Interviewer: How does an antibody grip a surface where acidic side chains, which favor water, lie beside greasy ones, which avoid it? That is the problem at this largely helical site on a HEPN domain-containing protein from Bacillus.

The target sequence is: MKNFSEANLWFEIADSDLRASNHLLSLIPIPFAIICYHCQQCAEKYLKGYLTLKGTHPPKTHNLLLLAKECAEFNMEFNDLIDDCAELNSYAIEVRYPYFEELNKTDVSQAIKSAGNIKSFVLETIK

The starting antibody Fv is: VH: QVQLVQSGAEVKKPGSSVKVSCKASGGNFTYSQIHWVRQAPGQGLEWIGRIKPRKGTTNYNQKFKGRATITADKSTSTAYMELSSLRSEDTAVYYCARGEGPFYLTFDYWGQGTLVTVSS VL: QIQLTQSPSSLSASVGDRVTITCSASSSRGLLYWYQQKPGKAPKAWIYYTSNLESGVPSRFSGSGSGTDYTLTISSLQPEDFATYYCQQYLSPIYTFGGGTKVEIK

Computed backbone of the complex, before any changes:
């Protein structure tokens, strides 16, 4: 189906963000902010891919809570992702400013887990 | 249209427990979040905790952990908050609140409040 | 643990004045909201996600902020704006209210 083909393009780009996040863990020093940014991007693209699969044009936004709300209109179980979405939401833009709070390895681990949870949820939902 | 109706005022002695109910109508209770917020006379708002009825998941303000228990009954669309080991400083109006949808995470609908008075 | 410091705790101002209320958060990662409460009533959601007005909120209200510092501004205070205003931060999964700012009209 055309929608499935287009959704897969989103998922492929999202997977590249997650792979980059994991690879960046091997850098010295570890670039915590960059990793968390890519975790947010992975989540964003999975939610947009889901909306594309459902035949809608995803809004042009980095707001994961807005994207999850739109996904929930098709499947209310997306409400389960709210906390993961909120965890990642500030990593879209604000994490790149010099006054953003300092991040650590715990923050990165949580970001990777939240991105993985959103990815797994979307893939399980569309089976 | 969402409405939240709470149980009536209660007078309690120190050391006892109180259980306040919040019956929801309208919207989808199972996929919602129900919050409990209290306000002592002349004081500010204080979040107690929340429940997500679908899986029964709860989160509490650390101040109330161990004393507050939030539950939900999906079959009656009713949430409950029980506060144990009551003290005079627990005298407050207790509100339940609910968001319109999962995105906003705002408390858009509030119950009428339940006055709990703790006195000897 | 999240802490919200709201100031001032109270203020008196004249009709037509510009009023600014501040809210300082201990974390820059949370989502920030404002509520209006009039005496004897439940609070009303007023501003969500820092700057978005809830339906029915007059355009004289605005919210702004980033990082840890947030403001609610009333550009021209009206008699119906007498209320206590609370900021609230959501930092998943915890919600925290500020101490409130009581706005009194002279």
């Amino acid at each position: 189906m055309k929608n499935f083909s287009e959704a897969n393009l989103w998922f492929e780009i999202a997977d590249s963000d997650l792979r980059a996040s994991n690879h960046l863990l091997s850098l010295i020093p570890i670039p915590f902010a960059i990793i968390c940014y890519h975790c947010q991007q992975c989540a964003e693209k999975y939610l947009k891919g889901y909306l594309t699969l459902k035949g809608t044009h995803p809004p042009k936004t980095h707001n994961l809570l807005l994207l999850a709300k739109e996904c929930a209109e098709f499947n209310m179980e997306f409400n389960d992702l709210i906390d993961d979405c909120a965890e990642l939401n500030s990593y879209a833009i604000e994490v790149r400013y010099p006054y953003f709070e300092e991040l650590n390895k715990t923050d990165v681990s949580q970001a990777i887990k939240s991105a993985g949870n959103i990815k797994s949820f979307v893939l399980e939902t569309i089976k | 249209q969402v409405q939240l109706v709470q149980s009536g005022a209660e007078v309690k002695k120190p050391g006892s427990s109180v259980k306040v109910s919040c019956k929801a109508s309208g919207g989808n209770f199972t996929y919602s979040q129900i919050h409990w917020v209290r306000q002592a006379p002349g004081q500010g708002l204080e979040w107690i905790g929340r429940i997500k009825p679908r899986k029964g998941t709860t989160n509490y303000n650390q101040k109330f952990k161990g004393r507050a228990t939030i539950t939900a009954d999906k079959s009656t669309s009713t949430a409950y908050m029980e506060l144990s080991s009551l003290r005079s400083e627990d005298t407050a109006v207790y509100y339940c609140a609910r968001g319109e949808g999962p995105f906003y995470l705002t408390f858009d609908y509030w119950g009428q409040g339940t006055l709990v008075t703790v006195s000897s | 643990q999240i802490q919200l410091t709201q100031s001032p705790s109270s203020l008196s101002a004249s009709v037509g004045d510009r009023v600014t209320i501040t809210c300082s958060a201990s974390s820059s990662r949370g989502l920030l909201y404002w509520y209006q409460q009039k005496p004897g009533k439940a609070p009303k959601a007023w501003i969500y996600y820092t700057s978005n007005l809830e339906s029915g909120v007059p355009s004289r209200f605005s919210g702004s902020g980033s990082g840890t510092d947030y403001t609610l501004t009333i550009s021209s205070l009206q008699p119906e704006d007498f209320a206590t205003y609370y900021c609230q931060q959501y930092l998943s999964p915890i919600y925290t209210f500020g101490g409130g700012t009581k706005v009194e009209i002279k």

Designer: All the structures and binding effects here come from computation, not measurement. Numbering is sequential along each chain. Antibody residues carry VH or VL, and the others are the target's.

Interviewer: VL S92, in CDR-L3, rests against target D83. Is VL S92G harmful or helpful?

Designer: Neither, the prediction suggests. Glycine makes no lasting contact, so the serine's touch probably adds little. The starting design remains our reference, the best so far, on which each mutant is built and judged.

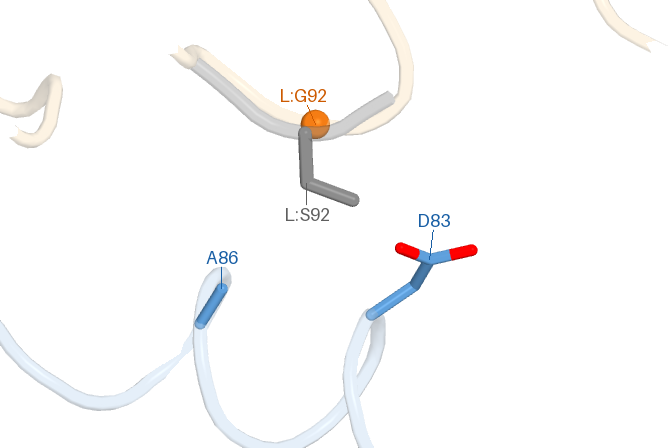
VL S92G near target D83 and A86, with the old side chain gray, the new residue orange and target residues blue. Dashes in these pictures mark polar contacts in a single prediction; the text follows the consensus of the predictions, so the two can differ.

Interviewer: VL R29, in CDR-L1, lies against S90, Y91, F100 and E101, hydrogen-bonds to Y91 and forms salt bridges with E101 and D107. Should I expect VL R29H to leave binding intact, or change it?

Designer: Expect a change for the worse. Histidine makes only a backbone hydrogen bond with S90, and VL S28 loses a hydrogen bond to E101. Shorter and mostly neutral, histidine probably cannot span the two carboxylates.

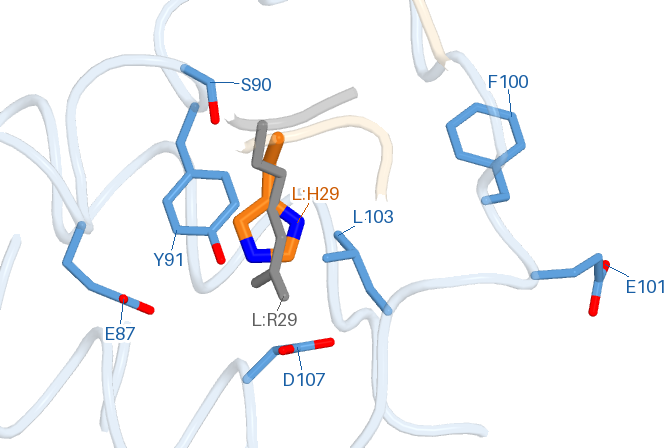
VL R29H among target S90, Y91, E101 and D107.

Interviewer: VH Y31F + VL R29Y replaces that arginine and a CDR-H1 tyrosine that touches M76 and E77 and makes a backbone hydrogen bond with N79. Tighter, looser, or the same binding?

Designer: Far looser, as modelled. The complex has no reliable arrangement, so I cannot describe new contacts or divide the blame.

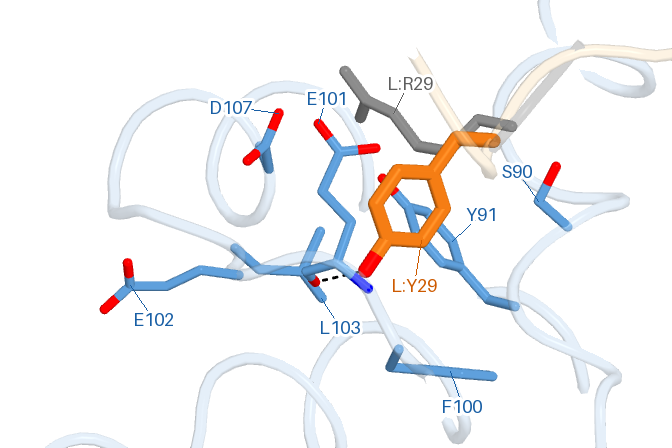
VL R29Y near target Y91, F100, E101 and D107.

Interviewer: VH L105, in CDR-H3, sits against L65 and I82. How does VH L105Y + VL R29T look for binding?

Designer: Poor; predicted binding deteriorates sharply, with no trustworthy placement. Threonine lacks arginine's charge and tyrosine might crowd the hydrophobic patch, but neither effect is isolated.

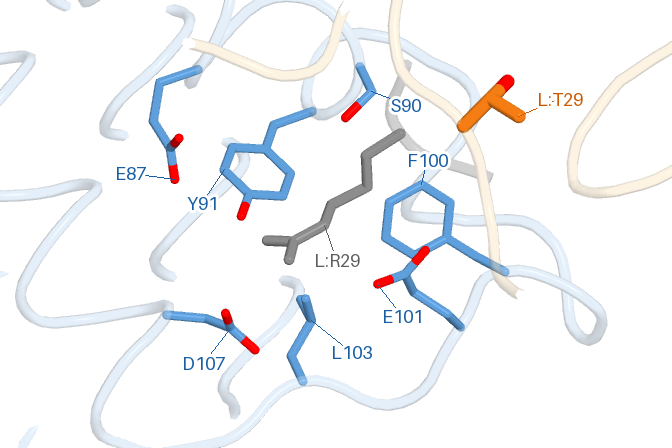
VL R29T, overlaid on the reference pose, near target Y91, E101 and D107.

Interviewer: VH Y31H + VL R29Y again alters the residues facing M76 and E101, respectively. Harmful or helpful?

Designer: Very harmful in the prediction, and the docking is again uncertain. The shared VL R29Y is a plausible cause, though it never appears alone. The reference stands.

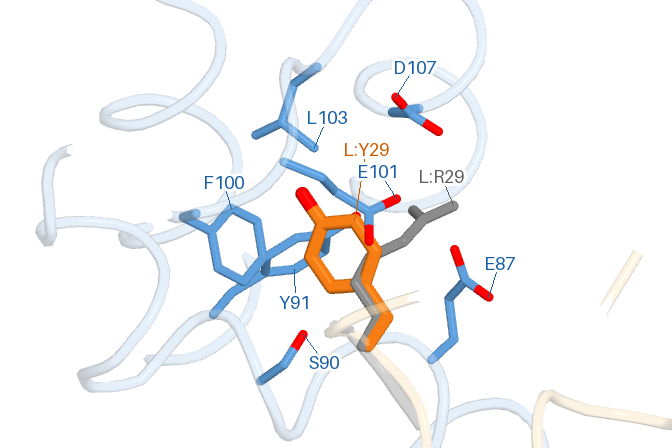
VL R29Y, overlaid on the reference pose, near target Y91, E101 and D107.

Interviewer: VL Y90, in CDR-L3, hydrogen-bonds to D83 and leans on A86. Should VL Y90F leave binding intact, or change it?

Designer: Change it, for the better, by computation. Phenylalanine keeps the A86 contact and gives up the hydrogen bond. Perhaps the hydroxyl does not repay the cost of leaving water, since D83 already pairs with VH R50 and VH K52. This mutant becomes the reference.

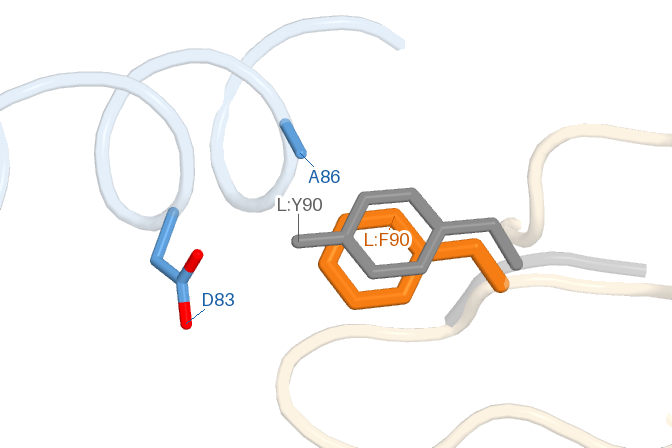
VL Y90F beside target D83 and A86.

Interviewer: VH K52, in CDR-H2, bridges to D83, while VH F103, in CDR-H3, contacts L66 and K69. Your verdict on VH K52R + VH F103Q?

Designer: Looser, in the model. Arginine keeps the bridge and hydrogen-bonds to the N79 backbone, but glutamine only grazes K69. Neighbors gain contacts with N79 and D80, while VL R29 loses S90. Removing the aromatic ring may outweigh the gains, though the substitutions cannot be separated. Neither is kept.

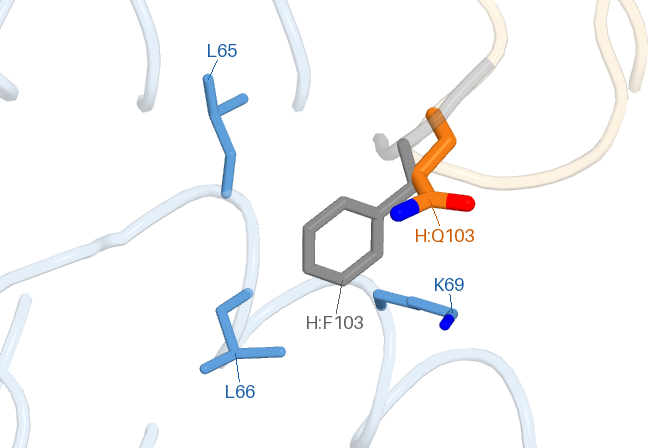
VH F103Q near target L65, L66 and K69.

Interviewer: VL P93, in CDR-L3, scarcely reaches D83. How does VL P93L look?

Designer: Unremarkable, with predicted binding about unchanged. Leucine settles against D83, while VH R54 loses a salt bridge to E77. A hydrocarbon probably offers a carboxylate little. The reference stays.

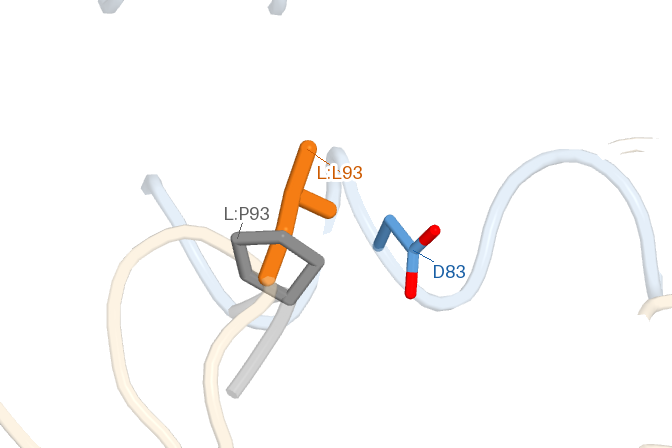
VL P93L beside target D83.

Interviewer: VL R29S + VL L31M changes the arginine bridging E101 and D107 and a CDR-L1 leucine that brushes L65. Harmful or helpful?

Designer: Severely harmful, the model suggests, with no dependable structure to inspect. Losing arginine's reach and charge would fit every substitution there, although methionine may contribute.

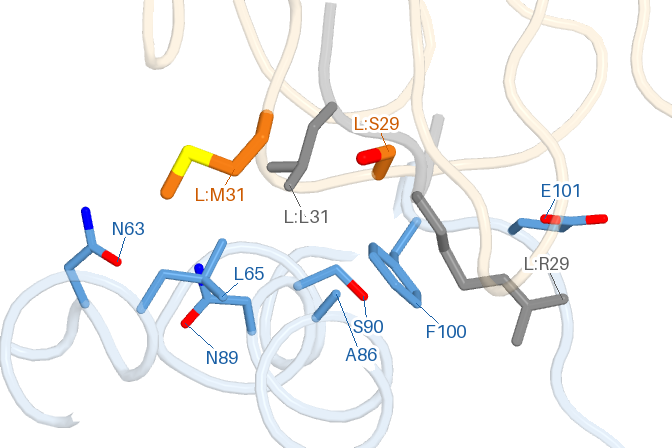
VL R29S + VL L31M near target L65, S90, F100 and E101.

Interviewer: VH G101, in CDR-H3, makes slight contact with I82. Should I expect VH G101N to preserve binding, or change it?

Designer: Expect a change for the better. Asparagine lies against K69, and VH Y31 gains a backbone hydrogen bond with N79. The side chain plausibly fills space that glycine leaves empty. This is the new reference.

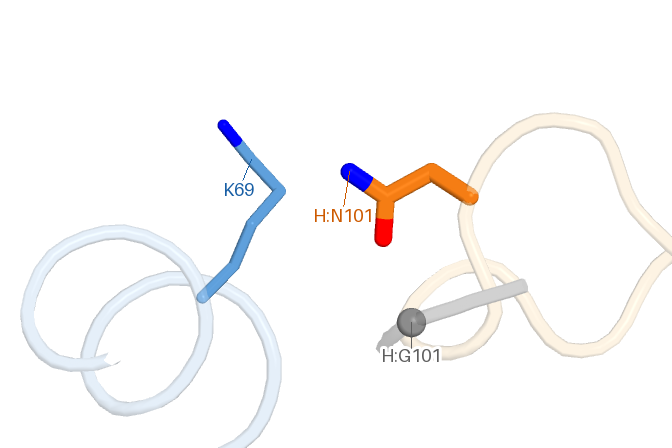
VH G101N beside target K69, with the old binder overlaid on the new pose.

Interviewer: VH Y104, in the same loop, also rests on K69. Give a verdict on VH Y104F: tighter, looser, or the same?

Designer: About the same, as computed. The ring still meets K69, so the hydroxyl seems dispensable. Tyrosine stays.

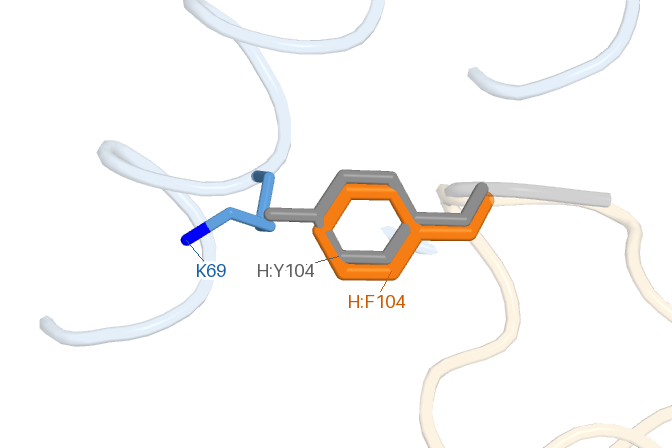
VH Y104F beside target K69.

Interviewer: How does VH K52S look, at the lysine paired with D83?

Designer: Unremarkable; modelled binding holds roughly level. Serine has no steady contact, but VH K55 now presses on D80 and VH F103 on L65. Those contacts may compensate, or VH R50 may suffice for D83. The substitution is not carried forward.

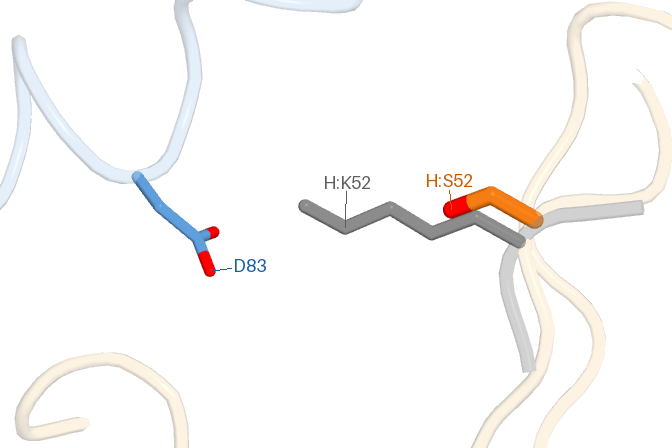
VH K52S near target D83.

Interviewer: VH R54, in CDR-H2, touches E77 and bridges to D80, and VL Y49, in CDR-L2, contacts L65. Is VH R54S + VL Y49M harmful or helpful?

Designer: Neither, according to the prediction. Serine hydrogen-bonds to D80, methionine only skims L65, and VH F103 picks up contact with L65. These exchanges may balance, and the reference is unchanged.

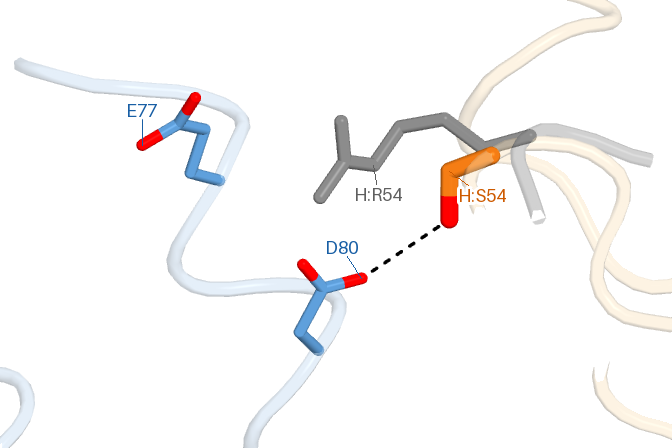
VH R54S near target E77 and D80.

Interviewer: Back at the ring on K69, should VH Y104Q leave binding intact, or change it?

Designer: Leave it about intact, as modelled. Glutamine makes no persistent contact, and VH P102 loses I82. The contacts do not explain this tolerance. Tyrosine is retained.

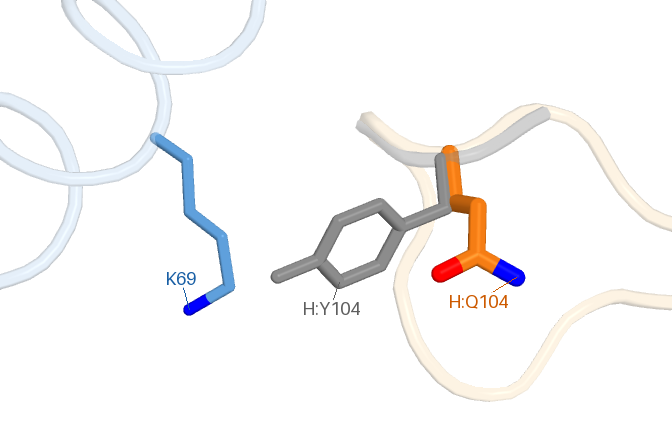
VH Y104Q near target K69.

Interviewer: In CDR-L3, VL P93 grazes D83 and VL Y95 has no regular target contact. Is VL P93K + VL Y95F tighter, looser, or the same?

Designer: Tighter, by prediction. Lysine lies against D83, phenylalanine stays out of steady contact, and VL S92 gains a hydrogen bond to E87. Positive charge may suit this acidic area better than leucine does, but no salt bridge appears, and neither substitution can take sole credit. Both enter the reference.

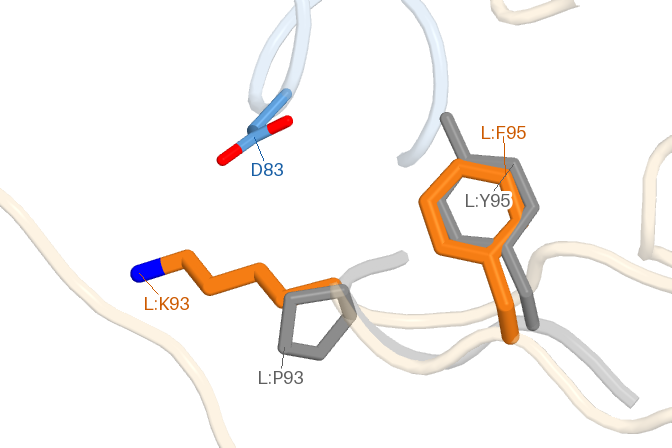
VL P93K + VL Y95F near target D83.

Interviewer: VH R54 pairs with D80. How does VH R54N look?

Designer: Unremarkable, with computed binding much the same. Asparagine hardly reaches D80, while VH Y31 gains contact with E77. As with serine here, VH K55 may cover the lost charge. Arginine stays.

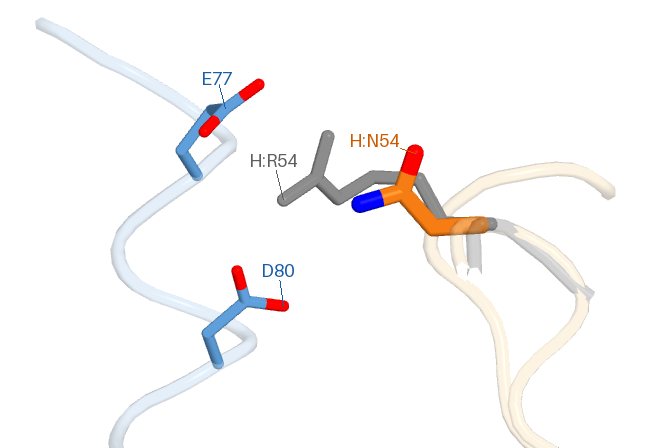
VH R54N near target E77 and D80.

Interviewer: VH K55 is the other CDR-H2 partner of D80. Is VH K55N harmful or helpful?

Designer: Neither, the model suggests. The bridge gives way to a faint touch, so one positive partner may be enough for D80. The reference stands.

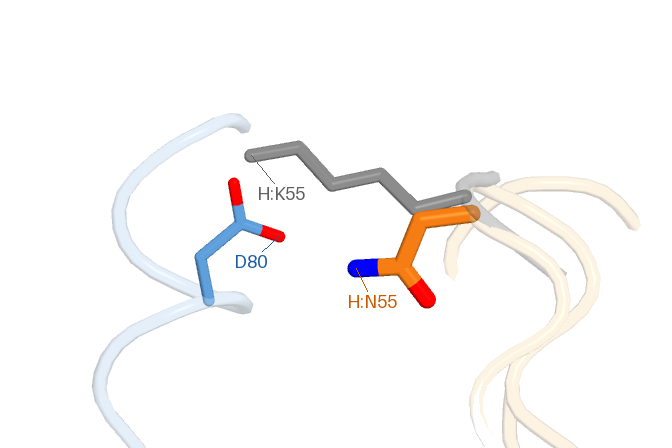
VH K55N near target D80.

Interviewer: Which design ranks best overall?

Designer: The one carrying VH G101N + VL Y90F + VL P93K + VL Y95F. It is predicted to bind far better than the start, with a confidently modelled interface.

Its sequence is: VH: QVQLVQSGAEVKKPGSSVKVSCKASGGNFTYSQIHWVRQAPGQGLEWIGRIKPRKGTTNYNQKFKGRATITADKSTSTAYMELSSLRSEDTAVYYCARGENPFYLTFDYWGQGTLVTVSS VL: QIQLTQSPSSLSASVGDRVTITCSASSSRGLLYWYQQKPGKAPKAWIYYTSNLESGVPSRFSGSGSGTDYTLTISSLQPEDFATYYCQQFLSKIFTFGGGTKVEIK

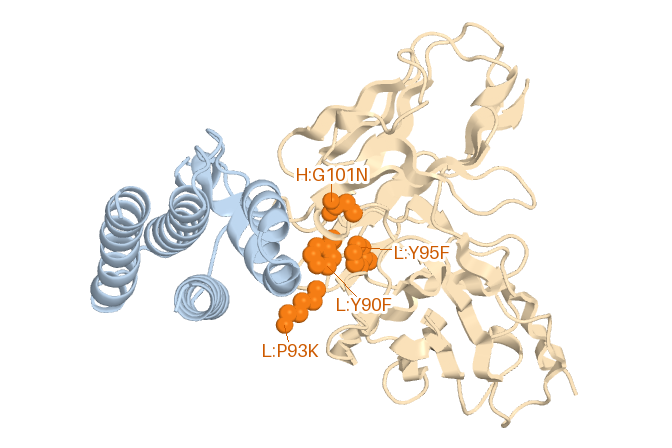
The final complex, with the target pale blue, the binder pale orange and side chains differing from the start as orange spheres.

Interviewer: What does this target want from a binder?

Designer: The predictions favor a long, positive arginine at VL 29, reaching E101 and D107 alongside Y91 and F100. They also favor phenylalanine at VL 90 against A86, asparagine at VH 101 against K69, and lysine at VL 93 together with phenylalanine at VL 95.

Hydrophobic VH P102, VH F103 and VH L105 cover the patch around I82, though none is varied alone. Basic CDR-H2 residues face D80 and D83, yet VH 52, 54 and 55 can each lose their charge while the others remain. VH 104 is tolerant too.

Above all, the predictions argue against replacing VL R29. More tentatively, they discourage a polar side chain at VH 103 or a bulkier one at VH 105.